Biochemist: A methionine sits on a loop of bacterial arsenate reductase, between helices rich in leucines and charged residues. What does a nanobody need to suit this surface?

The target sequence is: MPQVQFIHYPKCSTCRNAKKYIESKGFQVQERHIVDEPLNKQELRDLIAKSGLDIRKWFNTSGQKYRELGLKDKIGSMSEDELITLLVSDGMLVKRPVIRYGDRVTVGFKQEAVDQVLQA

The starting nanobody is: QGQLVESGGGLVQPGGSLRLSCADAGDPSTILSMAWYRQAPGKERELVARILIFGLEDYADFVKGRFTISRDNAKSTLYLQMNSLKPEDTAMYYCARRVFIDSLDNVRDYWGQGTRVTVSA

Predicted structure:
Amino acid sequence: MPQVQFIHYPKCSTCRNAKKYIESKGFQVQERHIVDEPLNKQELRDLIAKSGLDIRKWFNTSGQKYRELGLKDKIGSMSEDELITLLVSDGMLVKRPVIRYGDRVTVGFKQEAVDQVLQA
Amino acid sequence: QGQLVESGGGLVQPGGSLRLSCADAGDPSTILSMAWYRQAPGKERELVARILIFGLEDYADFVKGRFTISRDNAKSTLYLQMNSLKPEDTAMYYCARRVFIDSLDNVRDYWGQGTRVTVSA
Repeated sequence: MPQVQFIHYPKCSTCRNAKKYIESKGFQVQERHIVDEPLNKQELRDLIAKSGLDIRKWFNTSGQKYRELGLKDKIGSMSEDELITLLVSDGMLVKRPVIRYGDRVTVGFKQEAVDQVLQA
Repeated sequence: QGQLVESGGGLVQPGGSLRLSCADAGDPSTILSMAWYRQAPGKERELVARILIFGLEDYADFVKGRFTISRDNAKSTLYLQMNSLKPEDTAMYYCARRVFIDSLDNVRDYWGQGTRVTVSA
């Protein structure tokens, strides 16, 4: 069975829906808890590079922690290393789910983006 | 290296104040965050206040305006100033530290043994 790396917060409905979708396509998910099993800097840099997305797209901008820390007003002036360190410091700041298959990565759940990651 | 050692707990009347201290002998260059958590009997441990890197701070909704977290870098000590204490603040209070533990920037949390705060009605 082909396996998909699935880095998520289990209580998030978007994550549950994404997991169900991936499994419906015949894939097994290898789950990793974004908070309890935090990413290190090297892992995060690799995932962001493979996603092709700007690092700022990796922030959970709708999240309570993002708002409480006032990151909307700060994130634009921070360097890439500062942003990476911040994402490592609190997994609740990371946009989820993070979905990886081989060298392809997407964040969040847009069905078309997930289909592109899963294409074999 | 360095255990986290909390102090400053005790018995206090409603409306009173306490200042908790957490001595941290660890390497400050590895610290990502320092925080106070609390656990009341029969409840899950919950965040009270936290200082993150880059001067960022957050507070739980229930303590905003009453508690202040601060850090004295010269003494390597984290503080929690608790004002306007209520009976529902009765709990064991823990200091916690999140750090980088190796050259791959893996992270780990370390916890103190706690200091008890009792707010008697």

Structural biologist: All the structures and binding effects here are computed, not measured. Numbering runs sequentially along each chain, without an antibody scheme. The starting design, our first incumbent, cannot be placed reliably on the target.

Biochemist: What does L32M/L56N do in the first round?

Structural biologist: It ranks worse. A CDR1 leucine becomes more flexible and a CDR2 leucine turns polar, but neither design has a dependable pose, so contacts cannot explain the result.

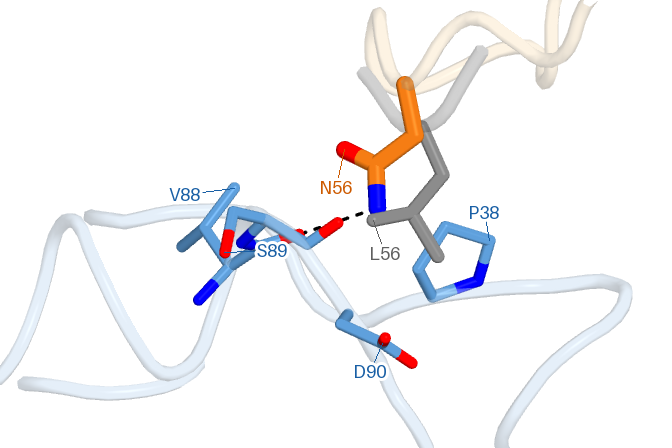
L56N near target P38, V88, S89 and D90, with the old binder laid onto the new pose, the old side chain gray, the new orange and target residues blue. In every panel, a dashed line is a polar contact in that particular model; the description keeps to bonds found in a majority of the models.

Biochemist: And L32F/R98K?

Structural biologist: That pair is expected to hurt. CDR1 gains an aromatic ring and CDR3 keeps its positive charge, while the binding geometry stays unresolved.

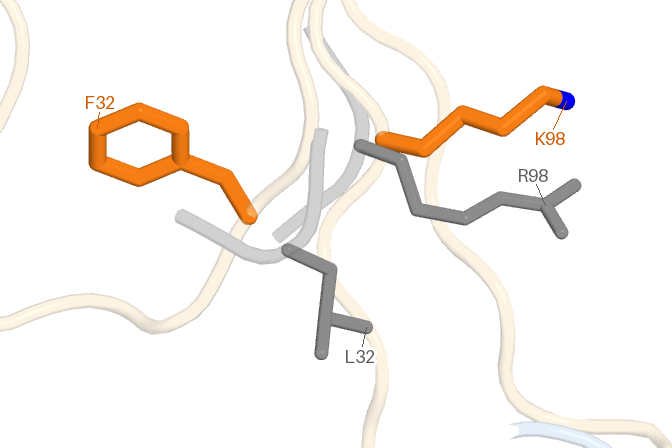
L32F/R98K, with the old binder laid onto the new pose and no target residue close enough to draw.

Biochemist: What about D58E/V107I?

Structural biologist: This also ranks worse than the start. Each side chain, in CDR2 and CDR3 respectively, grows by one carbon, and there are still no trustworthy contacts to interpret.

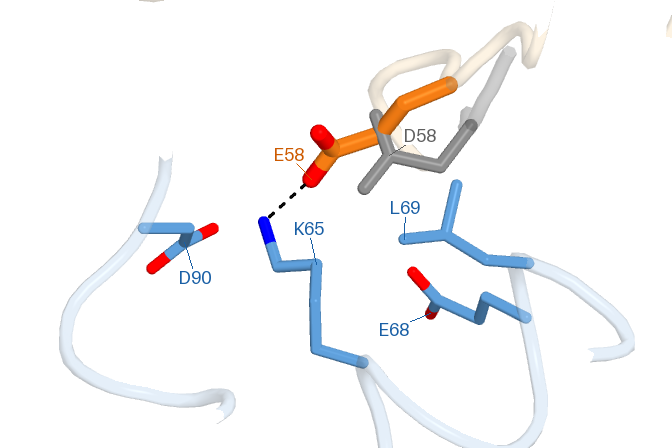
D58E with target K65, E68, L69 and D90.

Biochemist: How does L32S/L56M fare?

Structural biologist: It is expected to be a weaker binder. Losing two branched hydrophobic side chains may matter, but with the pose uncertain, that is conjecture.

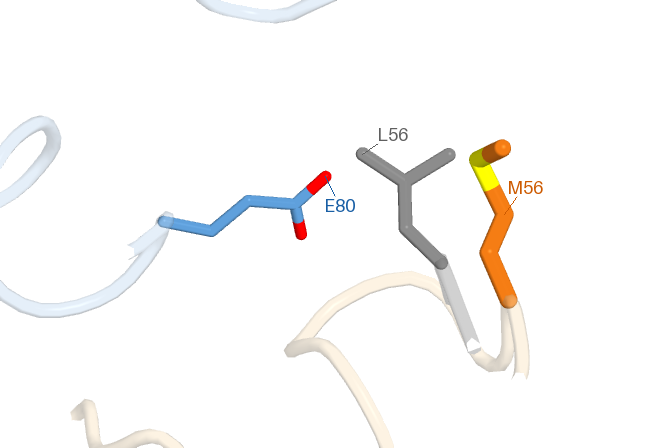
L56M near target E80, with the old binder laid onto the new pose.

Biochemist: What happens with S33Y/E57I?

Structural biologist: It ranks far better and becomes the incumbent. The nanobody now has a defined pose, in which CDR1's Y33 grazes target S89 and CDR2's I57 brushes target E68 and L69. Removing a negative charge near that glutamate may relieve repulsion, and tyrosine offers more packing surface than serine. Such light contacts hardly explain so large a gain, however, and neither substitution can take sole credit.

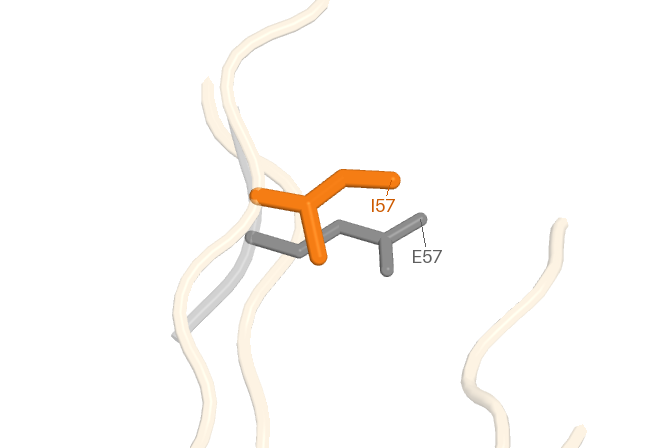
E57I, with no target residue close enough to draw.

Biochemist: On that background, what does L32Q/F100M do?

Structural biologist: It is predicted to destabilize the complex greatly. In the incumbent, L32 rests against target S89 and CDR3's F100 against target T85. A polar amide and a flexible thioether may replace those hydrophobic shapes poorly, and the pose becomes unreliable.

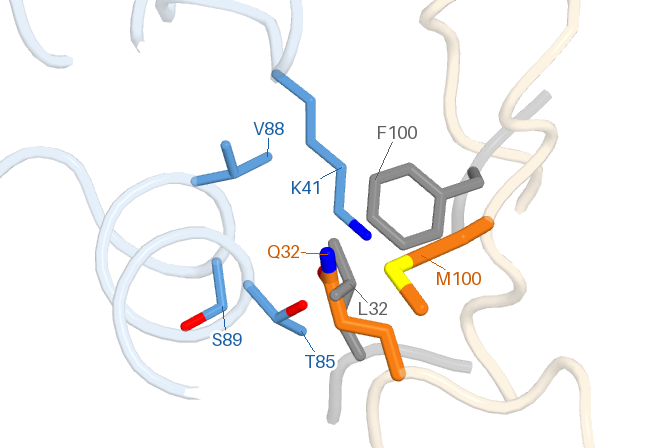
L32Q/F100M with target K41, T85, V88 and S89.

Biochemist: And I53L/D58S, both in CDR2?

Structural biologist: That ranks far worse, with no settled placement. Binder I53 normally meets target T85, while binder D58 lies against target E68 and L69 despite the neighboring like charge. Altered branching or a shorter side chain could disturb that packing, and this round cannot separate them.

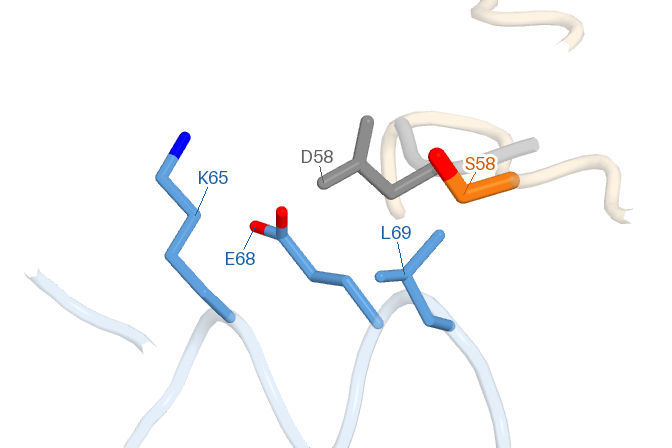
D58S with target K65, E68 and L69.

Biochemist: What comes of I57T/L104T?

Structural biologist: A much weaker binder is expected, and the pose is no longer clear. Threonine adds polarity where binder I57 skims target E68 and L69, and where CDR3's L104 skims target N40, K41 and Q42. These faint contacts leave the size of the loss unexplained.

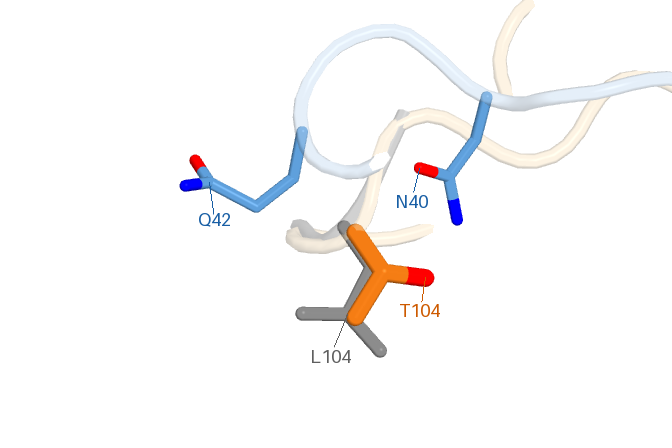
L104T with target N40 and Q42.

Biochemist: How about L32Y/N106H?

Structural biologist: It is expected to hurt badly, leaving the placement uncertain. The incumbent's L32 contacts target S89, and its N106, in CDR3, hydrogen-bonds to target N40. A bulkier ring might fit poorly at either position.

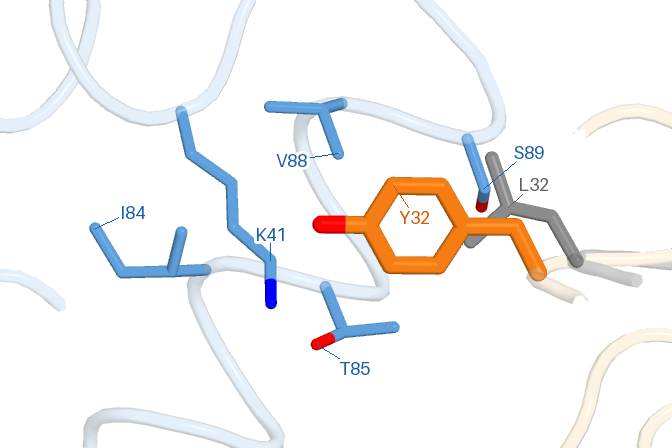
L32Y with target K41, I84, T85, V88 and S89.

Biochemist: What does the round with D58S/D105G give?

Structural biologist: This pair is predicted to stabilize the complex, and it is carried forward. Binder S58 keeps the packing with target E68 and L69 without the like charge. In CDR3, D105 leans on target K41, whereas G105 only brushes target N40, K41 and V88. However, the neighboring binder L104 gains backbone-to-backbone hydrogen bonds with target K41 and Q42, so glycine may let the loop settle closer.

Binder L32 also picks up target V88, while binder I53 loses target T85 and framework D61 loses its hydrogen bond to target Q64. Since D58S is tolerated here, I53L looks more suspect in the earlier loss, though the backgrounds differ.

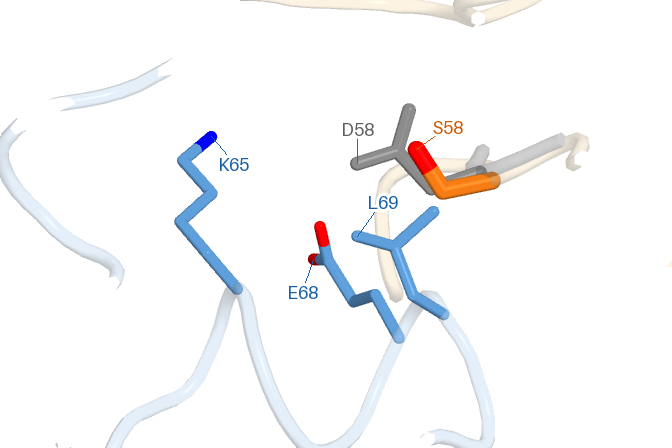
D58S beside target K65, E68 and L69.

Biochemist: And L32S/L104D?

Structural biologist: It ranks far worse and has no dependable pose. Serine probably cannot match binder L32's packing against target V88 and S89. Aspartate puts a charge where binder L104 lies against target Q42, which might unsettle the backbone hydrogen bonds there.

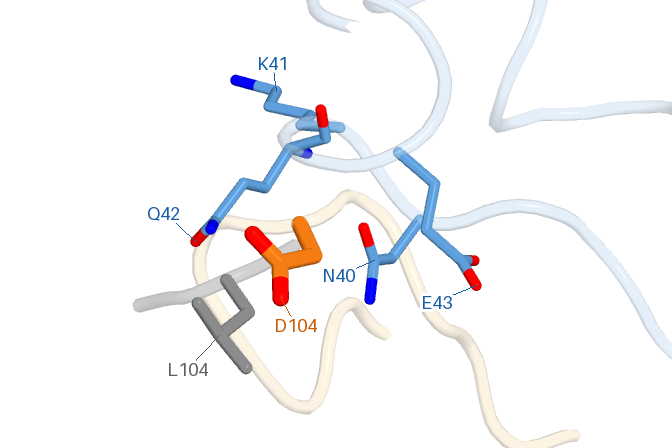
L104D with target N40, K41, Q42 and E43, the variant laid onto the earlier design's pose.

Biochemist: What about S58D/L104V?

Structural biologist: This is expected to be a stronger binder, and it takes over as incumbent. Binder V104 keeps both backbone hydrogen bonds and the packing on target Q42, and valine's preference for extended backbones may suit that arrangement. The restored binder D58 again approaches the like charge of target E68, so that proximity is evidently affordable. Binder I53 regains target T85 and binder L56 reaches target L71, while binder L32 gives up target V88. Either substitution could be responsible.

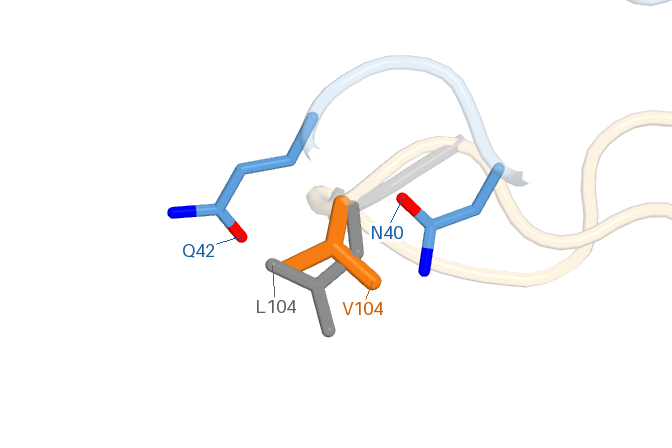
L104V with target N40 and Q42.

Biochemist: How does I57T/N106T compare?

Structural biologist: It ranks about the same, so the incumbent stays. Binder T57 touches target E68 and L69 as lightly as isoleucine does. Binder T106 loses the hydrogen bond and most packing with target N40, suggesting that the bond is dispensable. Tolerance of I57T also points toward L104T as the earlier problem.

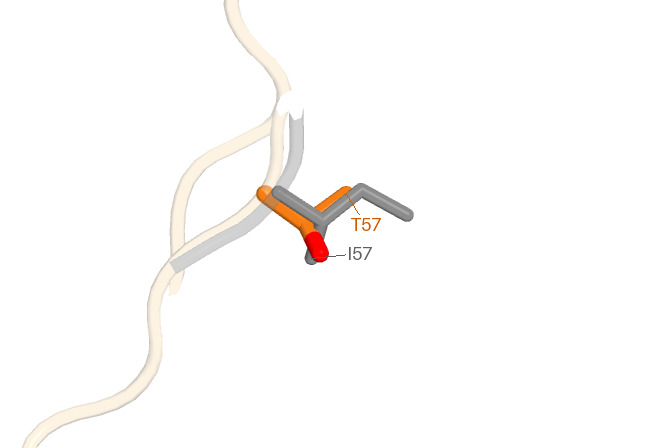
I57T, with no target residue near enough to draw.

Biochemist: And S103E/V104L?

Structural biologist: No real change is predicted, and neither is kept. Binder position 103 makes no lasting target contact as serine or glutamate. Leucine at 104 preserves valine's contacts with target K41 and Q42, so both seem suitable, which cautions against crediting valine alone for the earlier gain.

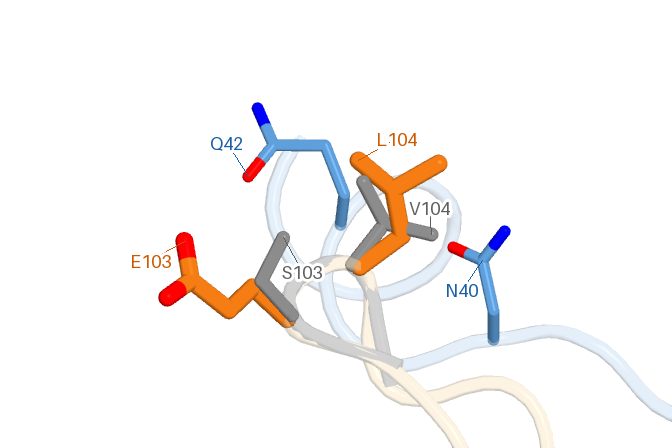
S103E/V104L with target N40 and Q42.

Biochemist: What does I101V/N106R do?

Structural biologist: It is expected neither to help nor to hurt, and the incumbent remains. Binder position 101 has no persistent contact either way. Binder R106 lies against target N40 without asparagine's hydrogen bond, and binder V104 adds packing there, perhaps compensating.

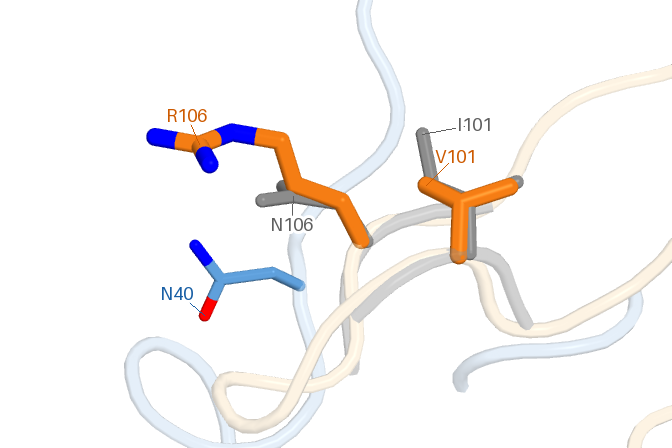
I101V/N106R with target N40.

Biochemist: How about G105N/V107Y?

Structural biologist: The pair is predicted to destabilize the complex severely, and the pose becomes doubtful. The incumbent's G105 forms a backbone-to-backbone hydrogen bond with target K41, and its V107 sits against target P38. A side chain at 105 could obstruct that close approach, while tyrosine may be too large beside the proline.

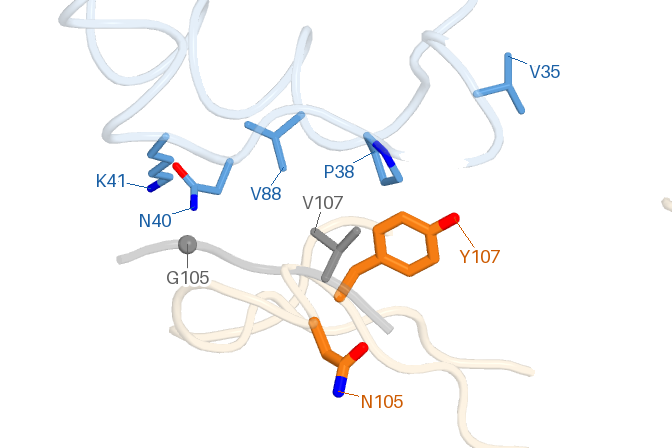
G105N/V107Y with target V35, P38, N40, K41 and V88.

Biochemist: And L56N/G105R?

Structural biologist: It ranks far worse and cannot be placed with confidence. Binder L56 nestles among target L71, K74 and L86, a largely hydrophobic patch that probably suits asparagine poorly. Arginine at binder position 105 would bring bulk and positive charge beside target K41. Either could account for the loss.

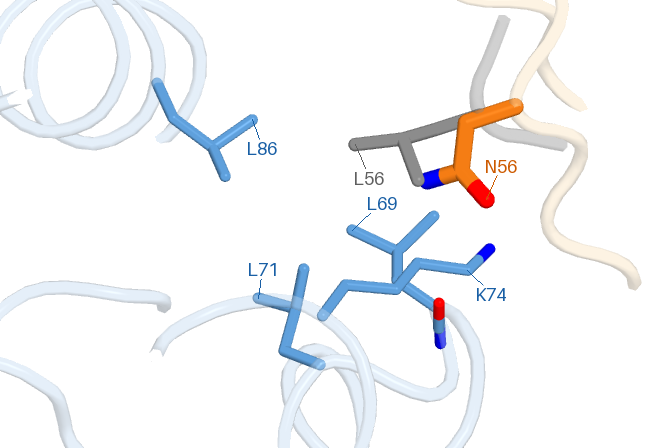
L56N with target L69, L71, K74 and L86, the variant laid onto the earlier design's pose.

Biochemist: Which design ranks best overall?

Structural biologist: The incumbent from round twelve, carrying S33Y/E57I/L104V/D105G. It ranks far better than the start, and its interface is predicted with confidence.

Its sequence is: QGQLVESGGGLVQPGGSLRLSCADAGDPSTILYMAWYRQAPGKERELVARILIFGLIDYADFVKGRFTISRDNAKSTLYLQMNSLKPEDTAMYYCARRVFIDSVGNVRDYWGQGTRVTVSA

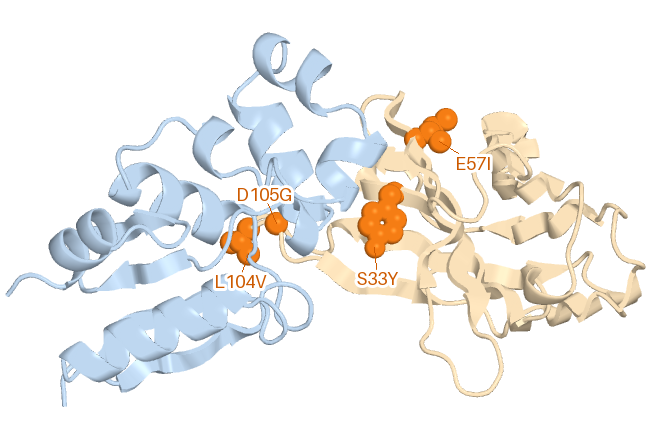
The whole final complex, with the target pale blue, the binder pale orange and side chains that differ from the start as orange spheres.

Biochemist: So what does this target want from a binder?

Structural biologist: The predictions favor hydrophobic packing along its helices. In CDR2, L52 meets target L69, I53 meets target T85, and L56 covers target L71, K74 and L86. Binder F54 lies against the target's loop methionine, M78, along with E82 and T85. Binder L32 and Y33 cover target S89, and binder F100 spans target K41, T85 and V88.

They also favor a CDR3 backbone that pairs with target K41 and Q42, with valine or leucine at binder position 104, glycine at 105 and a compact V107 against target P38. Polar support comes from binder R50's salt bridge with target D90, binder R98's hydrogen bond to the backbone of target S89, and binder D61's to target Q64.

Binder position 57 appears to suit an uncharged residue, while 58, 101, 103 and 106 allow some variation. The predictions argue against replacing binder L32, I53, L56 or F100, putting polar residues at 104, or adding bulk at 105 and 107. Because every round pairs two substitutions, each of these single-position preferences remains an inference.